# Stepwise Swaps in an Antibody Fv Against an XRE-Family Regulator

The target is a Bacillaceae transcriptional regulator with an XRE-family HTH domain: MKPNPQLLFELGNQFKRHRIHQGATQKKIADKANIEVSYLSDIERGLKNPTYDVLVRISRALGTTFFTISKAVEDEVFHNDKRK

The starting Fv, with heavy (HC) and light (LC) chains each numbered sequentially: VH: QVQLTESGPGLVAPSQSLSITCTVSGFSRTIFFVHWVRQPPGKGLEWLVVIDFLGKTYYNSALKSRLSISKDNSKSQVFLKMNSLQTDDTAMYYCARRLTMQYWGQGTTLTVSS VL: DIELTQSPATLSVTPGDSVSLSCRASQSIYSFLHWYQQKSHESPRLLIKYATRSLSGIPSRFSGSGSGTDFTLSINSVETEDFGMYFCQQNLGLTTTFGGGTKLEIK

This is the structural model for those sequences.
């Protein structure tokens, strides 16, 4: 199965929104997450499909959880609350 | 289908408090990203506040001291309170859902008048 | 404090004209810019999210462009149902703001 581009786009958006809200640089967050700053930049632009471990480390570096990030991503990309 | 419905008092005297309710149907019991937005007559949209699924809240900084938002997931309701109403708080009040506000209620009018 | 400035305040056109509505941000908001339509006595309707991404069911005559600080909503061949208010909105970070709006009216 190919990576879902809408999912990766919104994932990157959520990481960027949380980082900018706290006034943090990409370098600060990448250092805390023990990843390269260029890799975080690519993730924020939706160009990478990170492993679960990397997703958790970035979320923790942002002072949140991947549970919170993933719920926001799914709410925007999928209609998990659909009713008919 | 997804629906949001606002309900509120309509007319309120100055210095009193506003309490309005957004009822969300067509979603699961866990409410996520519900905004309050107001629009004075003949004017533009002003964002007030958002609440997320964990109950964390983010406010318009200019109005934060007068606003509070809460929710009851079991009733699919979101509550907005605003204290110390003035005549320039007269507006249509909307609730809207999702990060990019795809779903809107029809709004409820608040008039603040003696 | 990200401000959004929409111009012009009012745009008078004849059906069939093509128009562009401007939204300018006080600092870069990347592509975190969304466009709404509001017809008289109606709630706002989301048209375009993330500057360029049309929602399902939005007529193809609507398109969005721009990034950074300068954004445009284009309407190719305005129809009578398109008259009303148009708002831009930014959500960079966890709060949001709206622009002041552009009124699209019949000439």
């Amino acid at each position: 199965m190919k990576p879902n581009p809408q999912l990766l786009f919104e994932l990157g958006n959520q990481f960027k929104r949380h980082r900018i809200h706290q006034g943090a640089t990409q370098k600060k967050i990448a250092d805390k997450a023990n990843i390269e700053v260029s890799y975080l930049s690519d993730i924020e632009r939706g160009l990478k499909n990170p492993t679960y471990d990397v997703l958790v480390r970035i979320s923790r570096a942002l002072g949140t959880t991947f549970f919170t990030i993933s719920k926001a991503v799914e709410d925007e990309v999928f209609h998990n609350d659909k009713r008919k | 289908q997804v629906q949001l419905t606002e309900s509120g008092p309509g007319l309120v005297a100055p210095s009193q408090s506003l309490s309005i309710t957004c009822t969300v149907s067509g979603f699961s019991r866990t409410i996520f990203f519900v905004h309050w937005v107001r629009q004075p007559p003949g004017k533009g949209l002003e964002w007030l506040v958002v609440i997320d699924f964990l109950g964390k809240t983010y406010y318009n900084s200019a109005l934060k001291s007068r606003l509070s938002i809460s929710k009851d997931n079991s009733k699919s309701q979101v509550f907005l309170k605003m204290n110390s109403l003035q005549t320039d708080d007269t507006a249509m009040y909307y609730c809207a859902r999702r990060l990019t506000m795809q779903y809107w209620g029809q709004g409820t009018t608040l008039t603040v008048s003696s | 404090d990200i401000e959004l400035t929409q111009s012009p305040a009012t745009l008078s056109v004849t059906p069939g004209d093509s128009v562009s509505l401007s939204c300018r941000a006080s600092q870069s908001i990347y592509s975190f810019l969304h466009w709404y339509q509001q017809k008289s006595h109606e709630s706002p309707r989301l048209l375009i999210k993330y500057a360029t991404r049309s929602l399902s069911g939005i007529p193809s005559r609507f398109s969005g462009s721009g990034s950074g600080t300068d954004f445009t909503l284009s309407i190719n061949s305005v129809e009578t149902e398109d008259f009303g208010m148009y708002f831009c909105q930014q959500n960079l970070g966890l709060t949001t703001t709206f622009g002041g709006g552009t009124k699209l009216e019949i000439k």

All structures and binding effects here come from computation, not measurement.

## HC L54H, HC R97K, LC L94E

Relative to the starting design, this mutant's predicted binding deteriorates. HC K97 keeps arginine's salt bridge to target D75 but loses D81. LC E94 hydrogen-bonds to target H21 while surrendering leucine's packing against R17 and H18. HC 54 stays peripheral, so the other swaps are likelier causes.

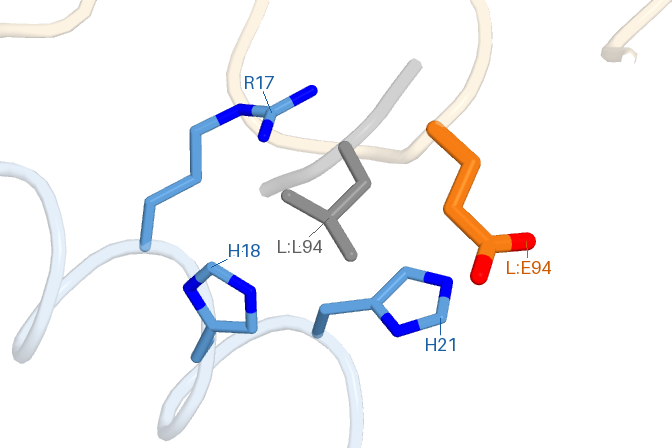
LC L94E, with the old side chain gray, the new one orange, and target R17, H18 and H21 blue. The close-ups each come from a single predicted structure, whose polar contacts are dashed; a bond that most other predictions lack is treated as absent in the text.

## HC F27Q, LC F32D, LC L94W

These swaps bring a predicted decline. LC W94 preserves leucine's contacts, but HC Q27 lets go of target D81. LC D32 trades aromatic packing along target N13, K16 and R17 for a salt bridge to K16, perhaps a poor exchange.

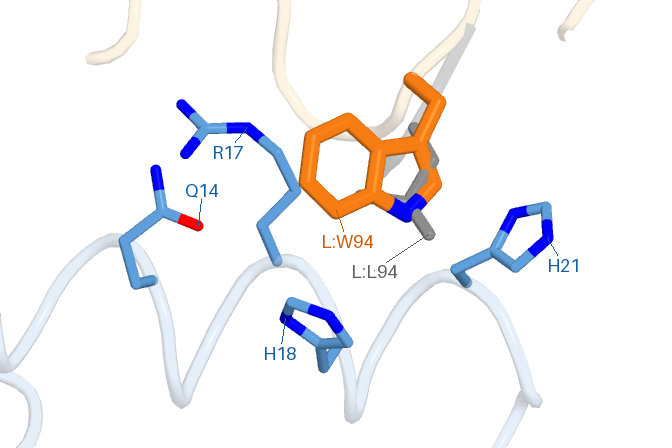
LC L94W beside target R17, H18 and H21.

## HC L99N, HC T100K, LC G93E

The modelled result is probably a loss in affinity. HC N99 gains a hydrogen bond to target R17, and HC K100 replaces threonine's hydrogen bond with salt bridges to target E10 and E76. However, LC 93 loses its backbone bond to target R17. New polar pairs may not repay the cost of shedding water.

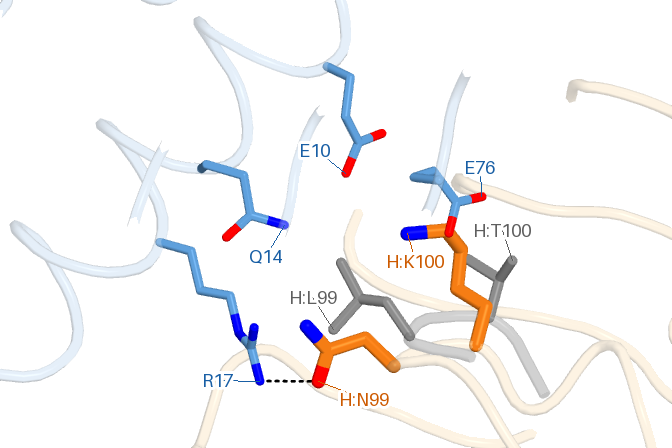
HC L99N and T100K near target E10, R17 and E76.

## HC G26P, LC Y50D, LC R53Y

This mutant is predicted to be strongly affinity-reducing, and no reliable bound structure emerges. Previously, LC Y50 and R53 rested against target F9, with the tyrosine hydrogen-bonding to E10. Aspartate might repel that glutamate, while proline could distort the HC loop.

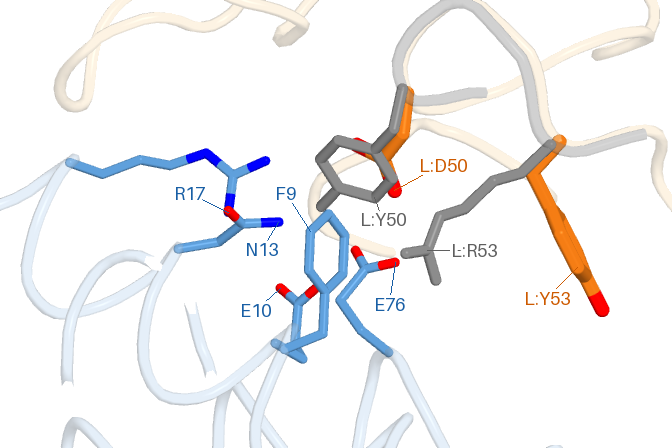
LC Y50D and R53Y with target F9, E10 and N13.

## HC R98L, LC L94K

With these swaps, computed binding appears diminished. HC L98 touches target D75 and H79 but lacks arginine's hydrogen bonds to H79 and the D75 and E76 backbone. LC K94 retains target H21 but loses R17 and H18. Either loss could matter.

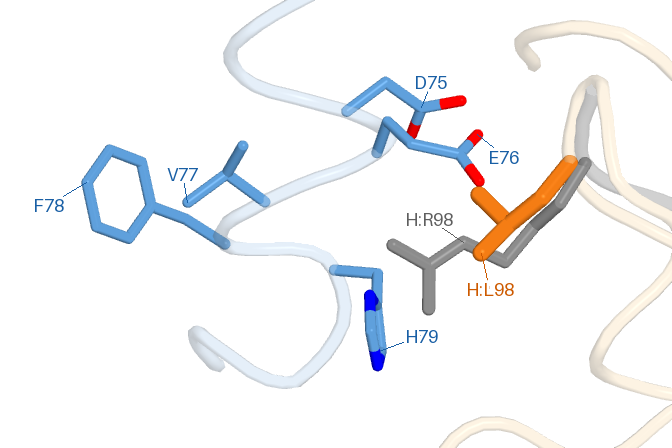
HC R98L beside target D75, E76 and H79.

## HC F32A, HC F53E, HC L99R

Relative to the current lead, predicted binding deteriorates sharply, leaving no trustworthy pose. The phenylalanines had covered target F67, T68, K71 and D75. Stripping that cover, or introducing arginine near target R17, may be responsible.

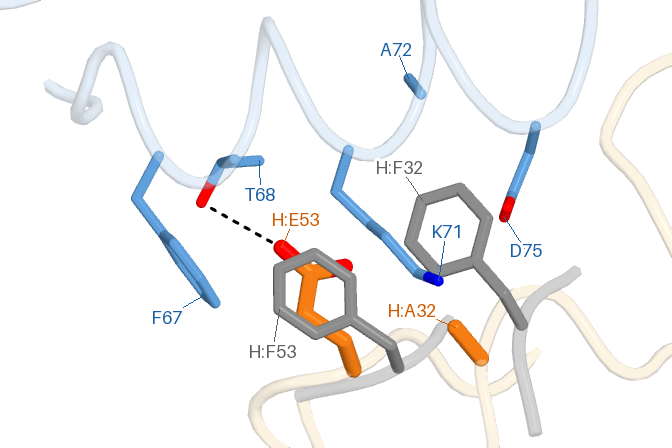
HC F53E and F32A with target F67, K71 and D75.

## HC R98L, LC F32S

The computed outcome for this pair is a decline. HC L98 again forfeits arginine's hydrogen bonds, and LC S32 only grazes target N13 where phenylalanine spanned N13, K16 and R17. Hydrogen bonds gained elsewhere apparently fail to compensate.

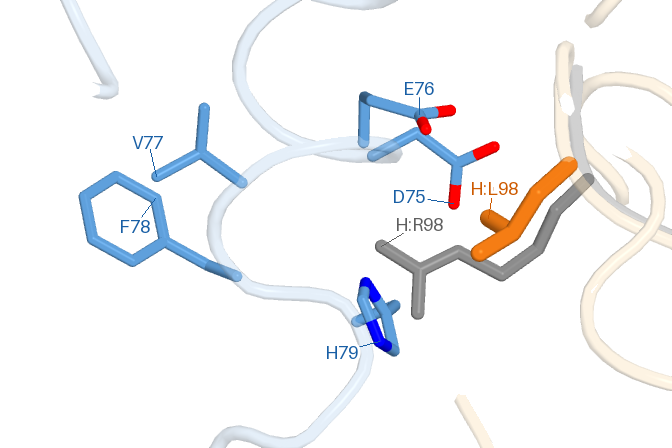
HC R98L near target D75, E76 and H79.

## HC T100S, LC N91D, LC L92V

The prediction here is probably a gain in affinity. LC D91 keeps asparagine's backbone bond to target R17 and adds a salt bridge. LC Y50 also engages that arginine, although LC G93 releases it. HC S100 still hydrogen-bonds to target E76, and LC V92 still meets target I20. Charge pairing is a plausible, unisolated cause. All three swaps enter the current lead.

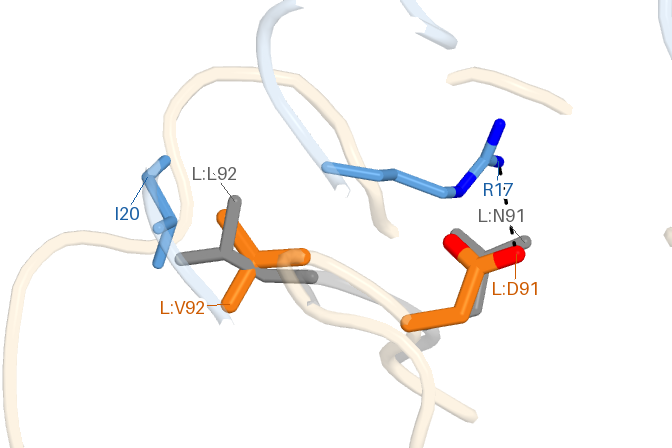
LC L92V and N91D beside target R17 and I20.

## HC R29L, HC L99I, HC S100K

This variant is modelled as strongly affinity-reducing. HC K100 loses serine's hydrogen bond to target E76, HC I99 withdraws from target R17, and neighboring aromatic contacts with target K71 and A72 disappear. HC 29 makes no lasting contact either way, so any effect there is presumably indirect.

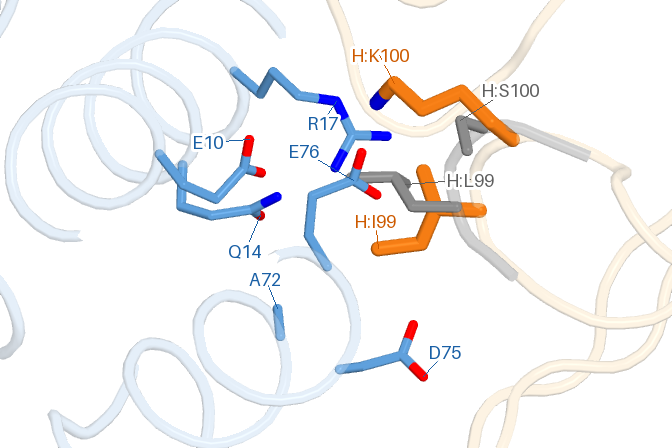
HC L99I and S100K near target R17, A72 and E76.

## HC R98N, HC S100K

With this pair, predicted binding appears essentially unaffected. HC N98 shifts its hydrogen bond from the backbone of target D75 to that of H79. HC K100 loses the bond to target E76 and brings positive charge near R17. New contacts around target D75 and H79 may offset this. Neither swap is kept.

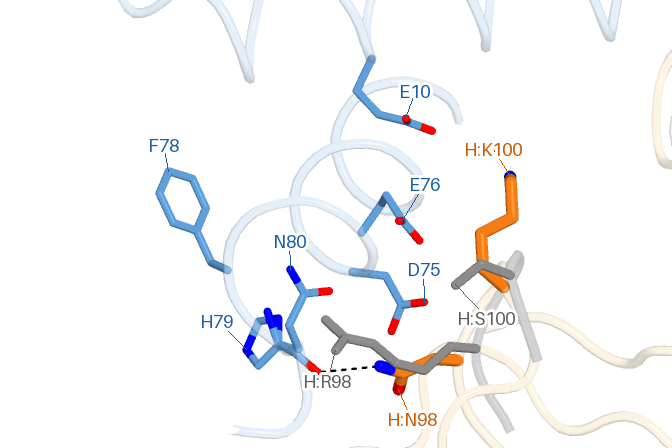
HC R98N and S100K near target D75, E76 and H79.

## HC F32K, HC F53D, HC Q102Y

Relative to the current lead, computed binding persists about unchanged. HC D53 exchanges broad aromatic packing for a salt bridge with target K71. That may help balance HC K32 losing target K71 and HC Y102 losing glutamine's bond to target N80. The current lead stays.

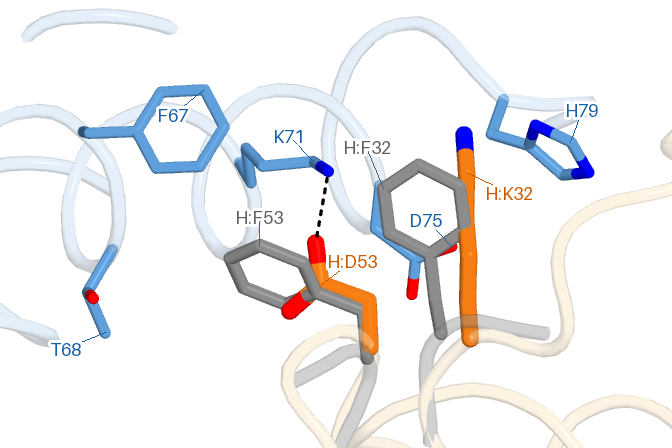
HC F53D and F32K beside target F67, K71 and D75.

## HC F32H, HC S100T, LC R53N

The expected outcome is no real change. HC H32 preserves ring packing and adds a bond to target K71's backbone, while HC T100 keeps a hydroxyl for target E76. LC N53 largely gives up target F9. The effects may cancel, and none of the swaps is retained.

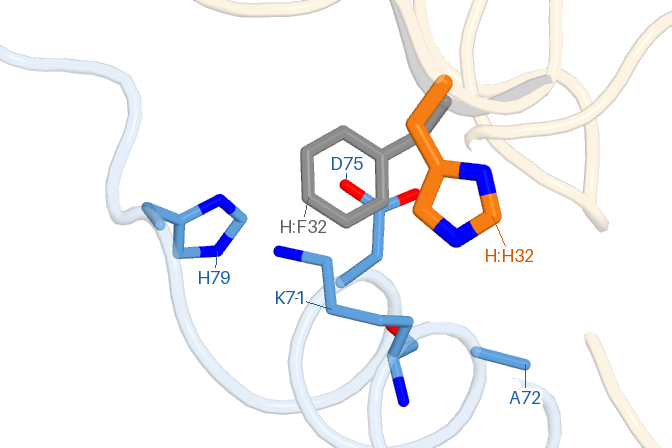
HC F32H beside target K71 and D75.

## LC Y50F, LC L94M

This pair computes as a probable loss in affinity. Lacking tyrosine's hydroxyl, LC F50 no longer hydrogen-bonds to target E10 and R17. LC M94 keeps target H18 and H21 and adds contact with R17, making the missing hydroxyl the likelier cause.

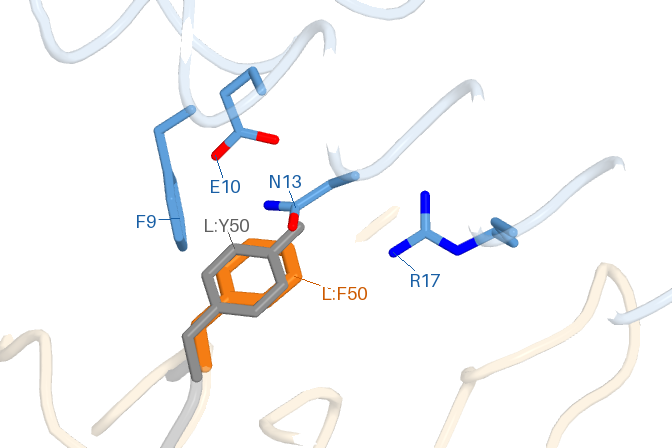
LC Y50F beside target F9, E10, N13 and R17.

## HC S100L, LC R53F, LC G93E

This combination is predicted to be strongly affinity-reducing. HC L100 puts a nonpolar group against target E76 in place of a hydrogen bond. LC F53 maintains contact with target F9, and LC E93 gains a backbone bond to target H21. The contacts hardly explain so large a drop.

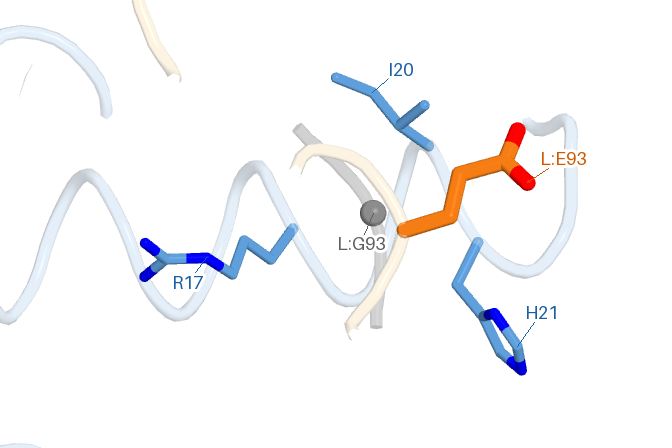
LC G93E near target R17, I20 and H21.

## HC F33Y, HC L99I

With these swaps, modelled binding appears enhanced. HC Y33 stays against target A72, and HC I99 moves from target R17 to join it, although LC Y50 loses its hold on that arginine. Snugger packing around the small alanine may explain the gain. Both swaps are carried forward.

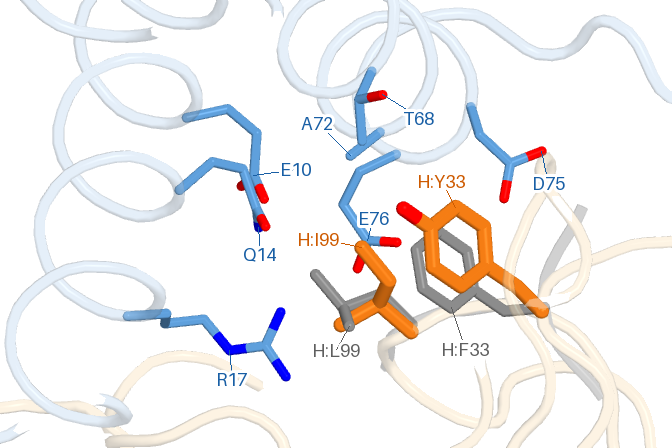
HC L99I and F33Y near target Q14, R17 and A72.

## LC F32T, LC R53E

Against the current lead, predicted binding deteriorates greatly. LC T32 loses phenylalanine's reach across target N13, K16 and R17, while LC E53 scarcely meets target F9, which arginine had covered. Both swaps thin the packing along the same target helix, a likely reason for the drop.

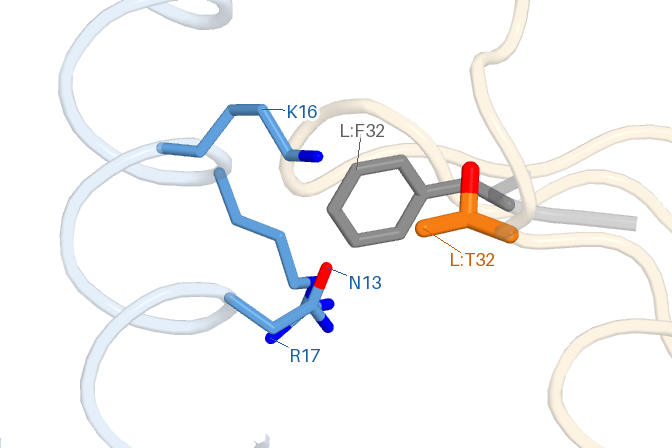
LC F32T beside target N13, K16 and R17.

## HC F32S, HC L54G, LC T96Y

These swaps yield a predicted improvement. HC S32 keeps target K71 but releases D75, HC G54 gives up target F67, and LC 96 still has no stable contact. Meanwhile, HC T30 reaches target K71, HC D52 meets target T68, and HC Y33 hydrogen-bonds to target Q14. Smaller side chains may let neighbors settle closer, though some LC contacts lapse. This mutant becomes the current lead.

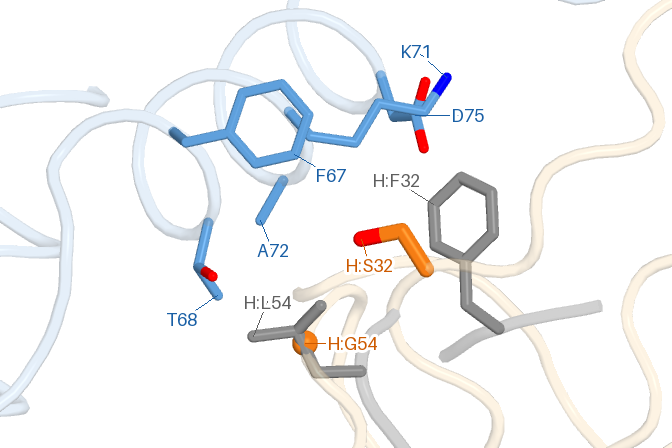
HC F32S and L54G near target F67, T68 and K71.

## What the predictions favor

The best design carries HC F32S, F33Y, L54G, L99I and T100S with LC N91D, L92V and T96Y, and is predicted to bind far better than the start.

Its sequence: VH: QVQLTESGPGLVAPSQSLSITCTVSGFSRTISYVHWVRQPPGKGLEWLVVIDFGGKTYYNSALKSRLSISKDNSKSQVFLKMNSLQTDDTAMYYCARRISMQYWGQGTTLTVSS VL: DIELTQSPATLSVTPGDSVSLSCRASQSIYSFLHWYQQKSHESPRLLIKYATRSLSGIPSRFSGSGSGTDFTLSINSVETEDFGMYFCQQDVGLTYTFGGGTKLEIK

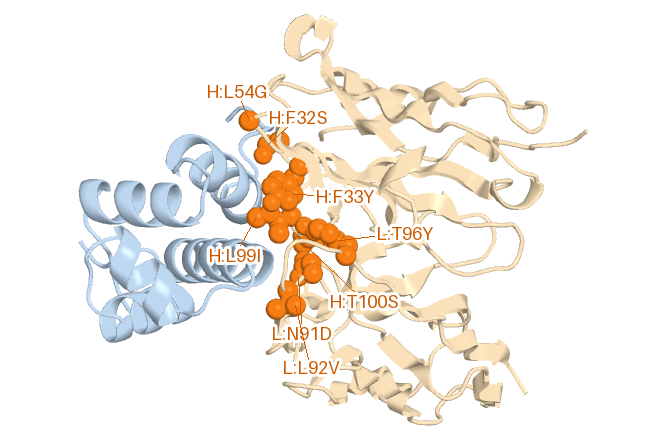
The final complex, with the target pale blue, the binder pale orange and changed side chains as orange spheres.

Along the target helix spanning F9 to H21, the predictions favor aromatic packing backed by polar bonds: phenylalanine at LC 32, tyrosine at LC 50, and aspartate at LC 91 to pair with target R17. Leucine at LC 94 covers target H18 and H21.

Around acidic target D75, E76 and D81, they favor arginines at HC 97 and 98 and a small hydroxyl side chain at HC 100. Tyrosine at HC 33 with isoleucine at HC 99 suits target A72, while HC 32 and 54 can be small.

They disfavor mutants that remove the LC 32 ring or LC 50 hydroxyl, put charge at LC 93 or 94, or place leucine at HC 98 or 100. Every mutant combines swaps, so each single-position preference remains an inference.